# Mutating a minibinder against a Xanthomonadales DUF4390 protein

The target was a DUF4390 domain-containing protein from a Xanthomonadales bacterium.

Target sequence: MRFYASLISLAVLVVAGCGRQDALDYGFVIRNVLISPAYQSLNIRLQQNLELSQQAREALEHGVTLSIRLEMELRNDNNMIVARRDVRHFYLRYLPLIERYQLSEEETGDLQSFSRLRHLLAVIDELNVQLSTGPLPTGSYELRTRIRLDESRLPTPMQLPAWFSRQWQHDSEWSVWPFEISA

Starting minibinder: NPADDLSEEDRQAMLEYVRRNQPPESDEQGLAARRFLLWMLSGEGLPPPPSAAGSDDEDDEEFERWRRSQ

Structure prediction before any mutation:
Amino acid sequence: MRFYASLISLAVLVVAGCGRQDALDYGFVIRNVLISPAYQSLNIRLQQNLELSQQAREALEHGVTLSIRLEMELRNDNNMIVARRDVRHFYLRYLPLIERYQLSEEETGDLQSFSRLRHLLAVIDELNVQLSTGPLPTGSYELRTRIRLDESRLPTPMQLPAWFSRQWQHDSEWSVWPFEISA
Amino acid sequence: NPADDLSEEDRQAMLEYVRRNQPPESDEQGLAARRFLLWMLSGEGLPPPPSAAGSDDEDDEEFERWRRSQ
């Protein structure tokens, strides 16, 4: 059963209408995903390259909060979702009074601060997350992941997407990471 | 200027929209967004805050020292 090949063909047809971004100095890319099974869960290490556009960085420095959305889906050999779809939200802020960048995760309440934006992004570039799955039978699985800048969470004055489409598009697209559960 | 990709007509239309839409005083994010857009589209408003020293990520050696300290 090769849903991966079918999904790629469909995604290529859809993406062909959206343009190409290979030479851009910014964007979100998932380089690798390492999956380690644990008790009724998966320990997932995401290795990514997150680069903000000049507009996004300047908005952040003016005090606009940016939202990054990480989505994960687990599927079995029959292309059936076998665990609840997991969505994580990261908020990026610049705090001018103390001249620091702040990273917060909505789901955990975790909060970190950094002297440089590059340091903040480096934390998201190397994420370790746990996905609760319950018992997983022996077999083949696919973890699907996507990380993107969430334009829907921008302040109302900035929700004019026709005027900002290129520099506000930070989307890794869905990628597929197969793995096995052994006895 | 990040807005250089816009036609002059589009830029002026966006400026008019931004000037007309004052967020409430309690909407910190709306106010920050308006300041950013005014700066980006016309140069109005406060300049962006200065970059912190080293925030432009130009020194790979400094970044690697920071990474090791984590």

All structures and binding effects described here are model predictions, and experiments might show something different.

Step 1. M14Q+F36L+L46I+P47S gave a much poorer predicted binder than the starting design, which remained the reference. The variant could not be placed reliably on the target. In the reference, binder F36 on helix 2 lay against target Q55, E58, A59, H62, M158 and W168, and M14 on helix 1 against target F164, while loop residues L46 and P47 only grazed target H62. Shrinking the ring and making position 14 polar were the likelier causes, although neither was isolated.

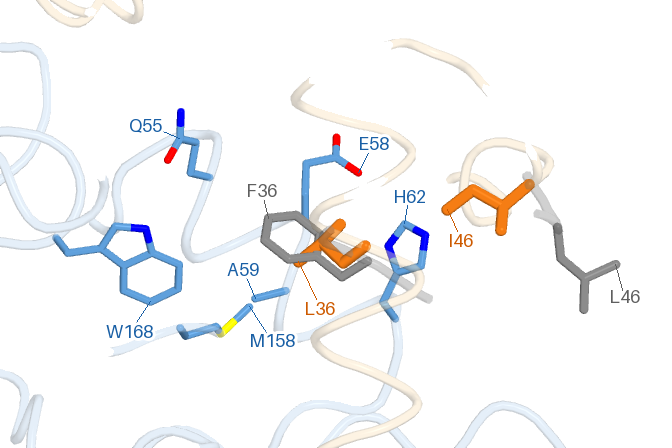
F36L and L46I near target Q55, E58, A59, H62, M158 and W168, with old side chains gray, new ones orange and target residues blue. In every panel, a dashed line is a polar contact in that particular model; the description keeps to bonds found in a majority of the models.

Step 2. L6Y+G54V was computed to be favorable and became the reference. L6, in the binder's N-terminal loop, had made no lasting contact. Tyrosine there packed against target Q55, P161, F164 and S165 and hydrogen-bonded to Q55 and the P161 backbone, as suits a ring with a polar tip. Binder D5 also engaged target S165, and D59 paired with target R116, though the contacts of binder Y17 with target L160 and binder F36 with target W168 lapsed. V54 found no stable partner, so the tyrosine probably mattered more.

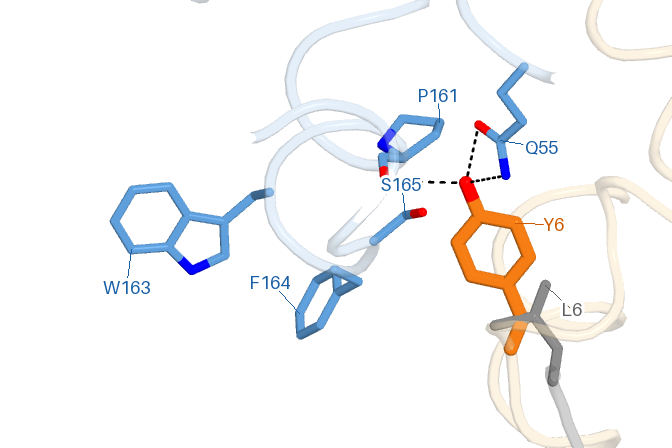
L6Y with target Q55, P161, W163, F164 and S165.

Step 3. Y6W+R35Y+P49M+F63Y was disfavored by the calculation and was dropped. Tryptophan still reached target P161 and F164, but exchanged the tyrosine's hydrogen bonds for a bond to the F164 backbone. The pose shifted, and binder P2 let go of target Q55 and Q167. Binder position 49 lost target Y94, and position 63 on helix 3 lost target R118, H119 and A122, while position 35 stayed peripheral. The cost could have come from several of these places.

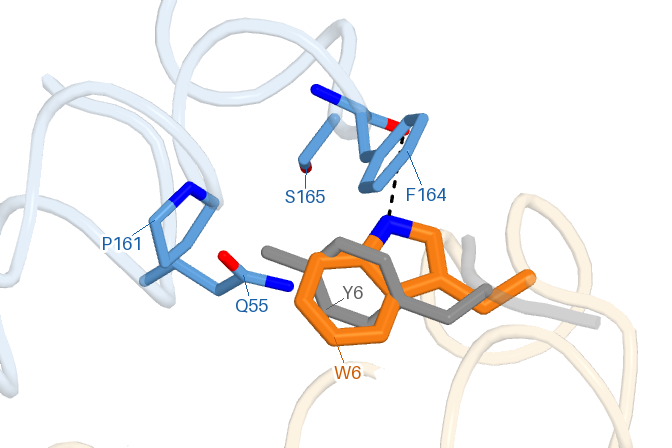
Y6W beside target Q55, P161, F164 and S165.

Step 4. Q29K+G30M+A33F+F36N was computed to be strongly unfavorable and was discarded. No trustworthy pose emerged. All the mutations fell on helix 2, where binder Q29 had hydrogen-bonded to the target backbone at G63 and T65, and A33 had fitted against target P155, P157 and M158, with G30 at the margin. Lysine cannot accept hydrogen bonds as an amide does, phenylalanine may have crowded the alanine's space, and asparagine offered little of F36's surface.

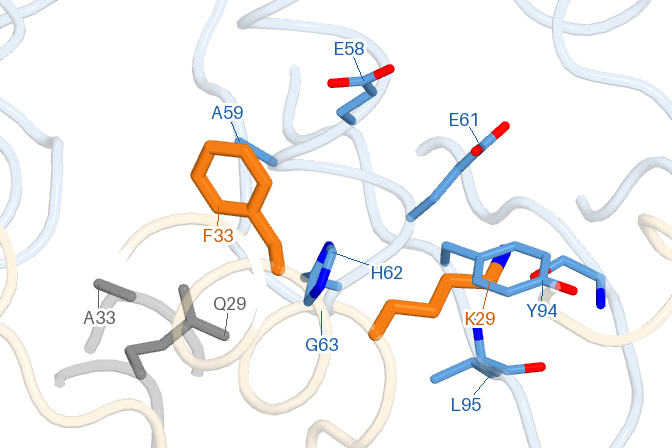
A33F and Q29K, with the variant laid onto the earlier design's pose, near target E58, A59, E61, H62, G63 and Y94.

Step 5. Q29V+F63D made a far poorer predicted binder, and the reference stood. Valine still touched target V64 and P155, but had no polar group for the bonds to G63 and T65. Aspartate at binder position 63 stayed against target R118 and hydrogen-bonded to H119, yet lost A122. Binder Y6 also lost its bond to target Q55. Nonpolar contact seemed an inadequate substitute for the Q29 amide, though F63D may have contributed.

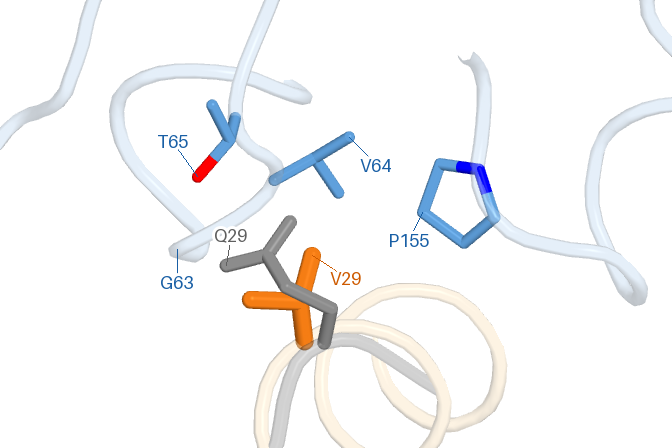
Q29V with target G63, V64, T65 and P155.

Step 6. N1D+P23Y was computed to be about neutral and was not kept. The binder's first residue only brushed target Q54 in either form. Tyrosine at loop position 23 made fuller contact with target P157 than proline had, without any evident benefit.

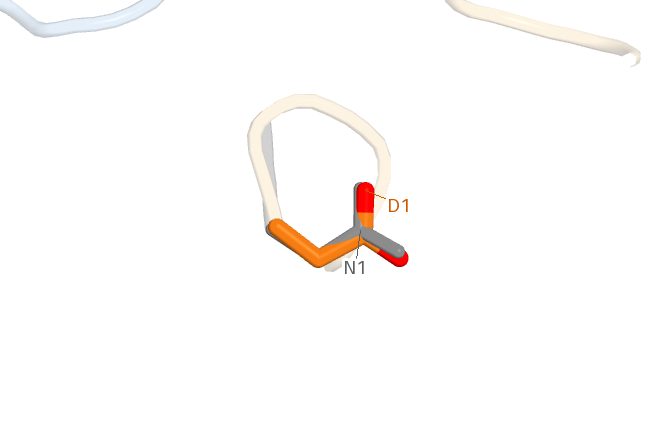
N1D, with no target residue close enough to be drawn.

Step 7. The calculation strongly disfavored Y6L+Q29D+S51A+W66Y, which was set aside. Without a dependable pose, only the old contacts offered clues. Leucine removed the Y6 hydroxyl and ring, and aspartate was shorter than Q29 and could not donate hydrogen bonds. Binder W66 on helix 3 had lain against target F114, H119 and A122, whereas S51 had scarcely reached target E61. Disturbing both polar anchors together may have been decisive.

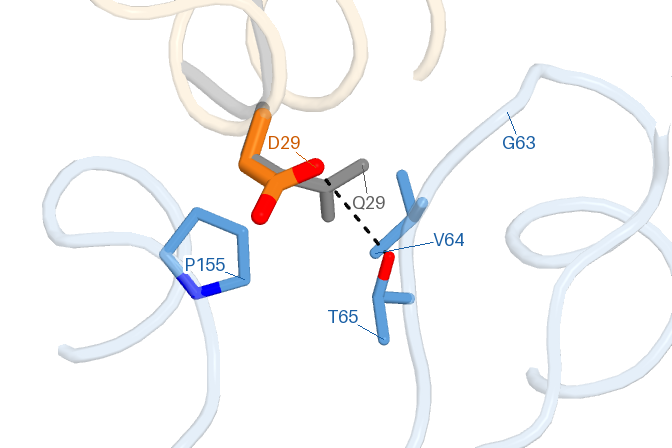
Q29D beside target G63, V64, T65 and P155.

Step 8. D10E+M14L produced a better predicted binder and was adopted as the reference. On helix 1, binder M14 had by now been resting on target P161, and leucine covered both L160 and P161, plausibly a snugger fit to this nonpolar patch. E10 just reached target F164. The binder's N-terminus also gained hydrogen bonds, from its N1 backbone to target Q54 and from D5 to the target backbone at R166 and Q167. The separate share of each mutation was unknown.

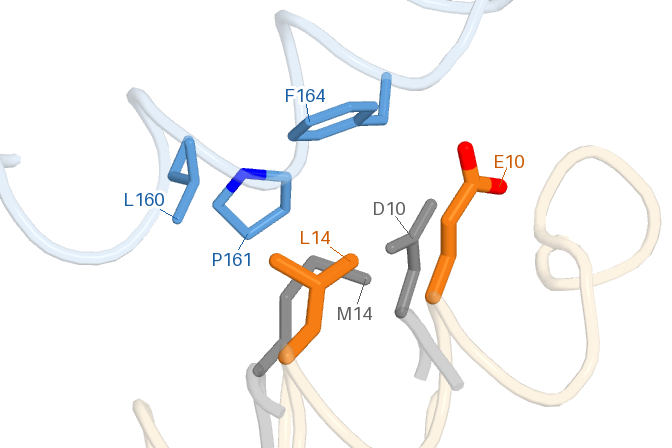
M14L and D10E with target L160, P161 and F164.

Step 9. N21Q+P24S+S42A+S69R was favored by the calculation and became the reference. Glutamine, a methylene longer than asparagine, reached from its loop to target P157, and binder Y17 gained packing on target P161 and a hydrogen bond to the T156 backbone. The other mutated residues stayed clear of the target. Helix 3 meanwhile loosened, with binder D59, E62 and W66 losing target R118, H119 and F114, respectively. Better coverage of target T156 to P161 apparently outweighed those losses.

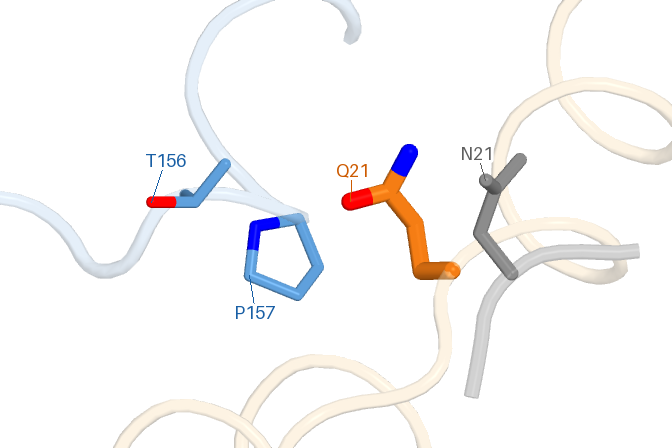
N21Q next to target T156 and P157.

Step 10. N1S+R34K left predicted binding essentially unchanged and was not carried forward. The backbone hydrogen bond from binder position 1 to target Q54 faded to a glancing contact, and lysine at 34 skimmed target P157 as arginine had. Neither position appeared to bear much load.

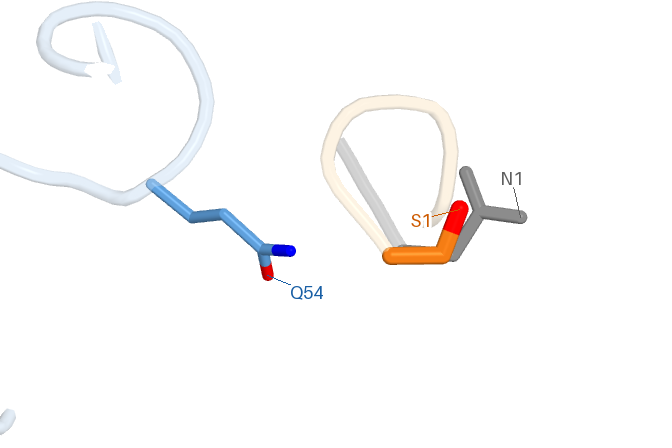
N1S with target Q54.

Step 11. Y6F+L37M+P47F+A52E was computed to be unfavorable and was rejected. Phenylalanine at binder position 6 kept target F164 and S165 but, lacking the hydroxyl, lost Q55 and P161. M37 held target M158 and P161 without P157, F47 settled on target H62, and E52 made no persistent contact. Binder F36 also slipped off target Q55. The missing hydroxyl was a reasonable suspect, though not tested alone.

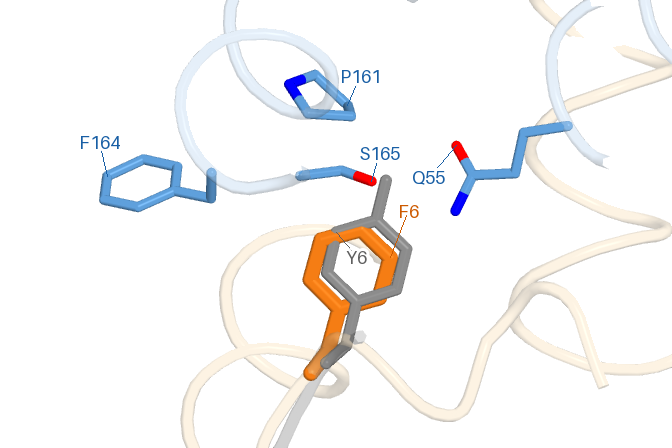
Y6F near target Q55, P161, F164 and S165.

Step 12. F36L+V54I yielded a poorer predicted binder, so the reference was retained. Leucine at binder position 36 kept target E58, A59 and H62 but no longer spanned to Q55 and M158. Binder W39 lost target H62, and P48 lost target E61. A new backbone hydrogen bond from binder I54 to target R116 did not compensate. As in steps 1 and 4, the result suggested that this site needed the breadth of the phenyl ring.

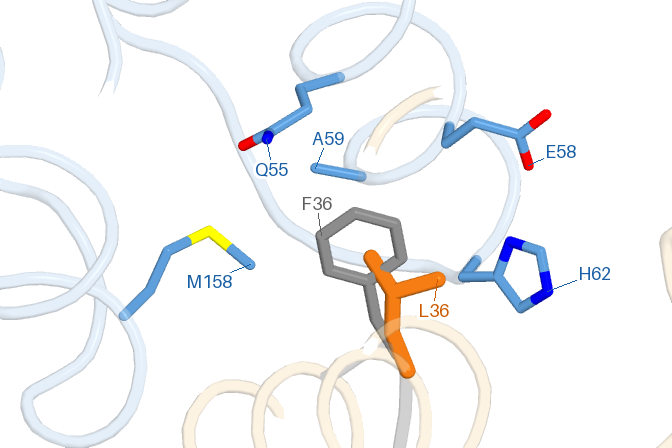
F36L among target Q55, E58, A59, H62 and M158.

Step 13. E16A+L37V made no appreciable difference in the calculation and was not adopted. Binder position 16 lay away from the target. Valine at 37 retained target M158 and P161 and gave up P157, which binder R34 now contacted. Since methionine had lost the same contact, that loss probably did not explain step 11.

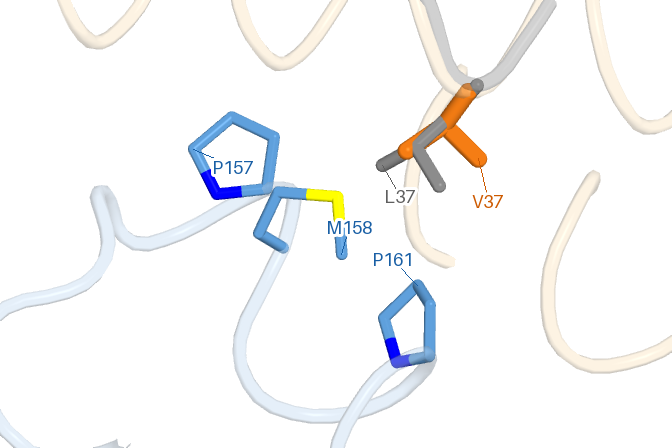
L37V with target P157, M158 and P161.

Step 14. Y6L+W39P was heavily disfavored by the calculation and was discarded. Leucine at binder position 6 held only target F164 and made no hydrogen bonds. Proline removed the indole that had covered target E58 and H62, and may also have distorted helix 2. The following binder loop changed its contacts, with L46 meeting target E58 and P48 leaving target E61 and H62. Either mutation could have been costly.

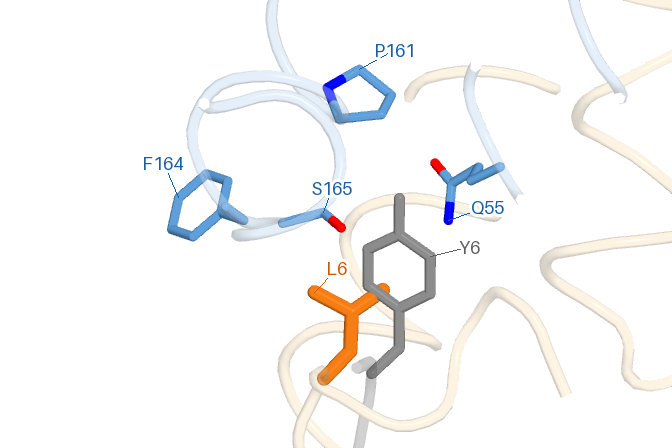
Y6L beside target Q55, P161, F164 and S165.

Step 15. E10W+Q21K was a poorer predicted binder and was not kept. Tryptophan at binder position 10 did lie against target F164, but K21 left target P157, and binder Y17 lost target P161. This undid part of what step 9 had gained, consistent with that patch mattering more than added bulk at F164.

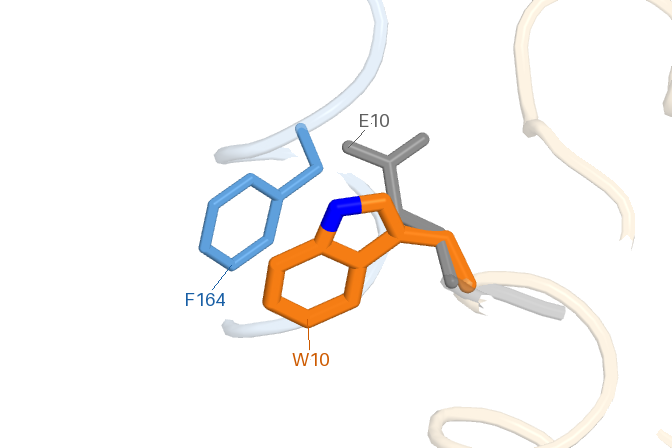
E10W with target F164.

Step 16. L14E+L46I was computed to be highly unfavorable, leaving the reference in place. The variant had no credible pose. Binder L46 had hardly met target H62, whereas a carboxylate at 14 would have faced nonpolar target L160 and P161. That mismatch was the more natural explanation, although L46I accompanied both polar replacements at 14 and could not be excluded.

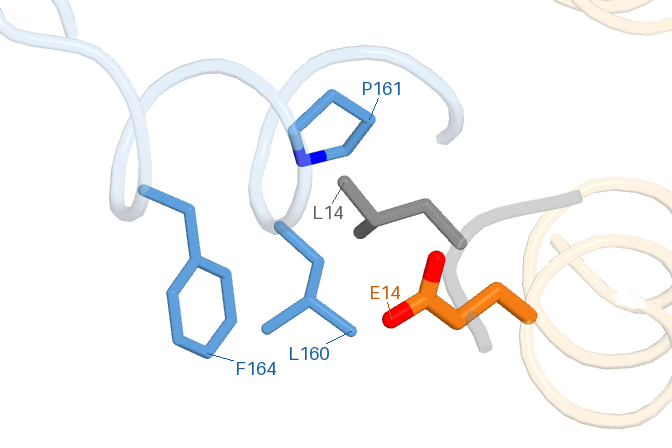
L14E, with the variant laid onto the earlier design's pose, near target L160, P161 and F164.

Step 17. S51T+R67Q was roughly neutral in the calculation and was not retained. Binder position 51 lost its faint contact with target Y94 and Y101, and position 67 stayed off the target. Binder P48 also left target E61, at no evident cost.

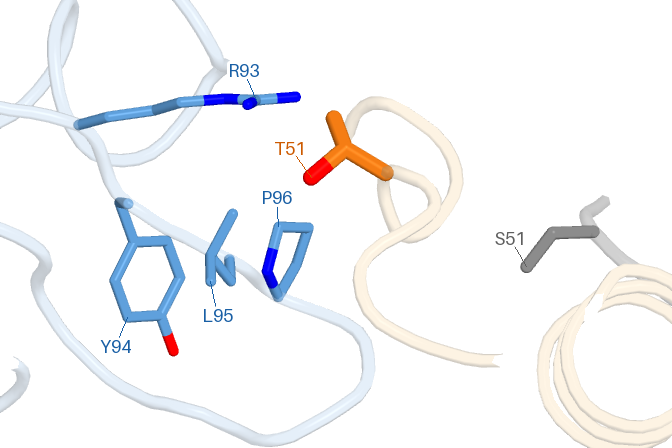
S51T, with the old binder laid onto the new pose, near target R93, Y94, L95 and P96.

The best design was the reference from step 9, carrying L6Y+D10E+M14L+N21Q+P24S+S42A+G54V+S69R. It was a far better predicted binder than the start, with a confidently modelled interface.

Final sequence: NPADDYSEEERQALLEYVRRQQPSESDEQGLAARRFLLWMLAGEGLPPPPSAAVSDDEDDEEFERWRRRQ

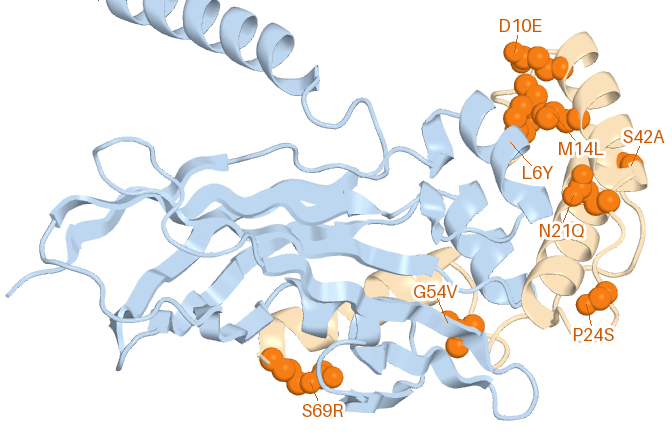
The whole final complex, with the target pale blue, the binder pale orange and side chains that differ from the start as orange spheres.

For this target, the predictions favored a binder that covered the largely nonpolar stretch from target P155 to F164 and placed hydrogen bonds around it. On the binder, that meant tyrosine at 6 for target Q55 and P161, leucine at 14 for target L160 and P161, and Y17 and Q21 over target P157, with P2 and D5 securing the N-terminus. On helix 2 they favored glutamine at 29 for target G63 and T65, a small residue at 33, an aliphatic one at 37, and aromatic F36 and W39 against target E58 and H62. Binder D59 and D60 paired with target R116 and R118, although helix 3 could shed some contacts.

The calculation disfavored variants that replaced Y6 or Q29, shrank F36, put a polar residue at 14 or introduced proline at 39, while added contacts at the rim brought no clear return. Because mutations always came in groups, these preferences were inferences, firmest at binder positions 6, 29 and 36, where different replacements pointed the same way.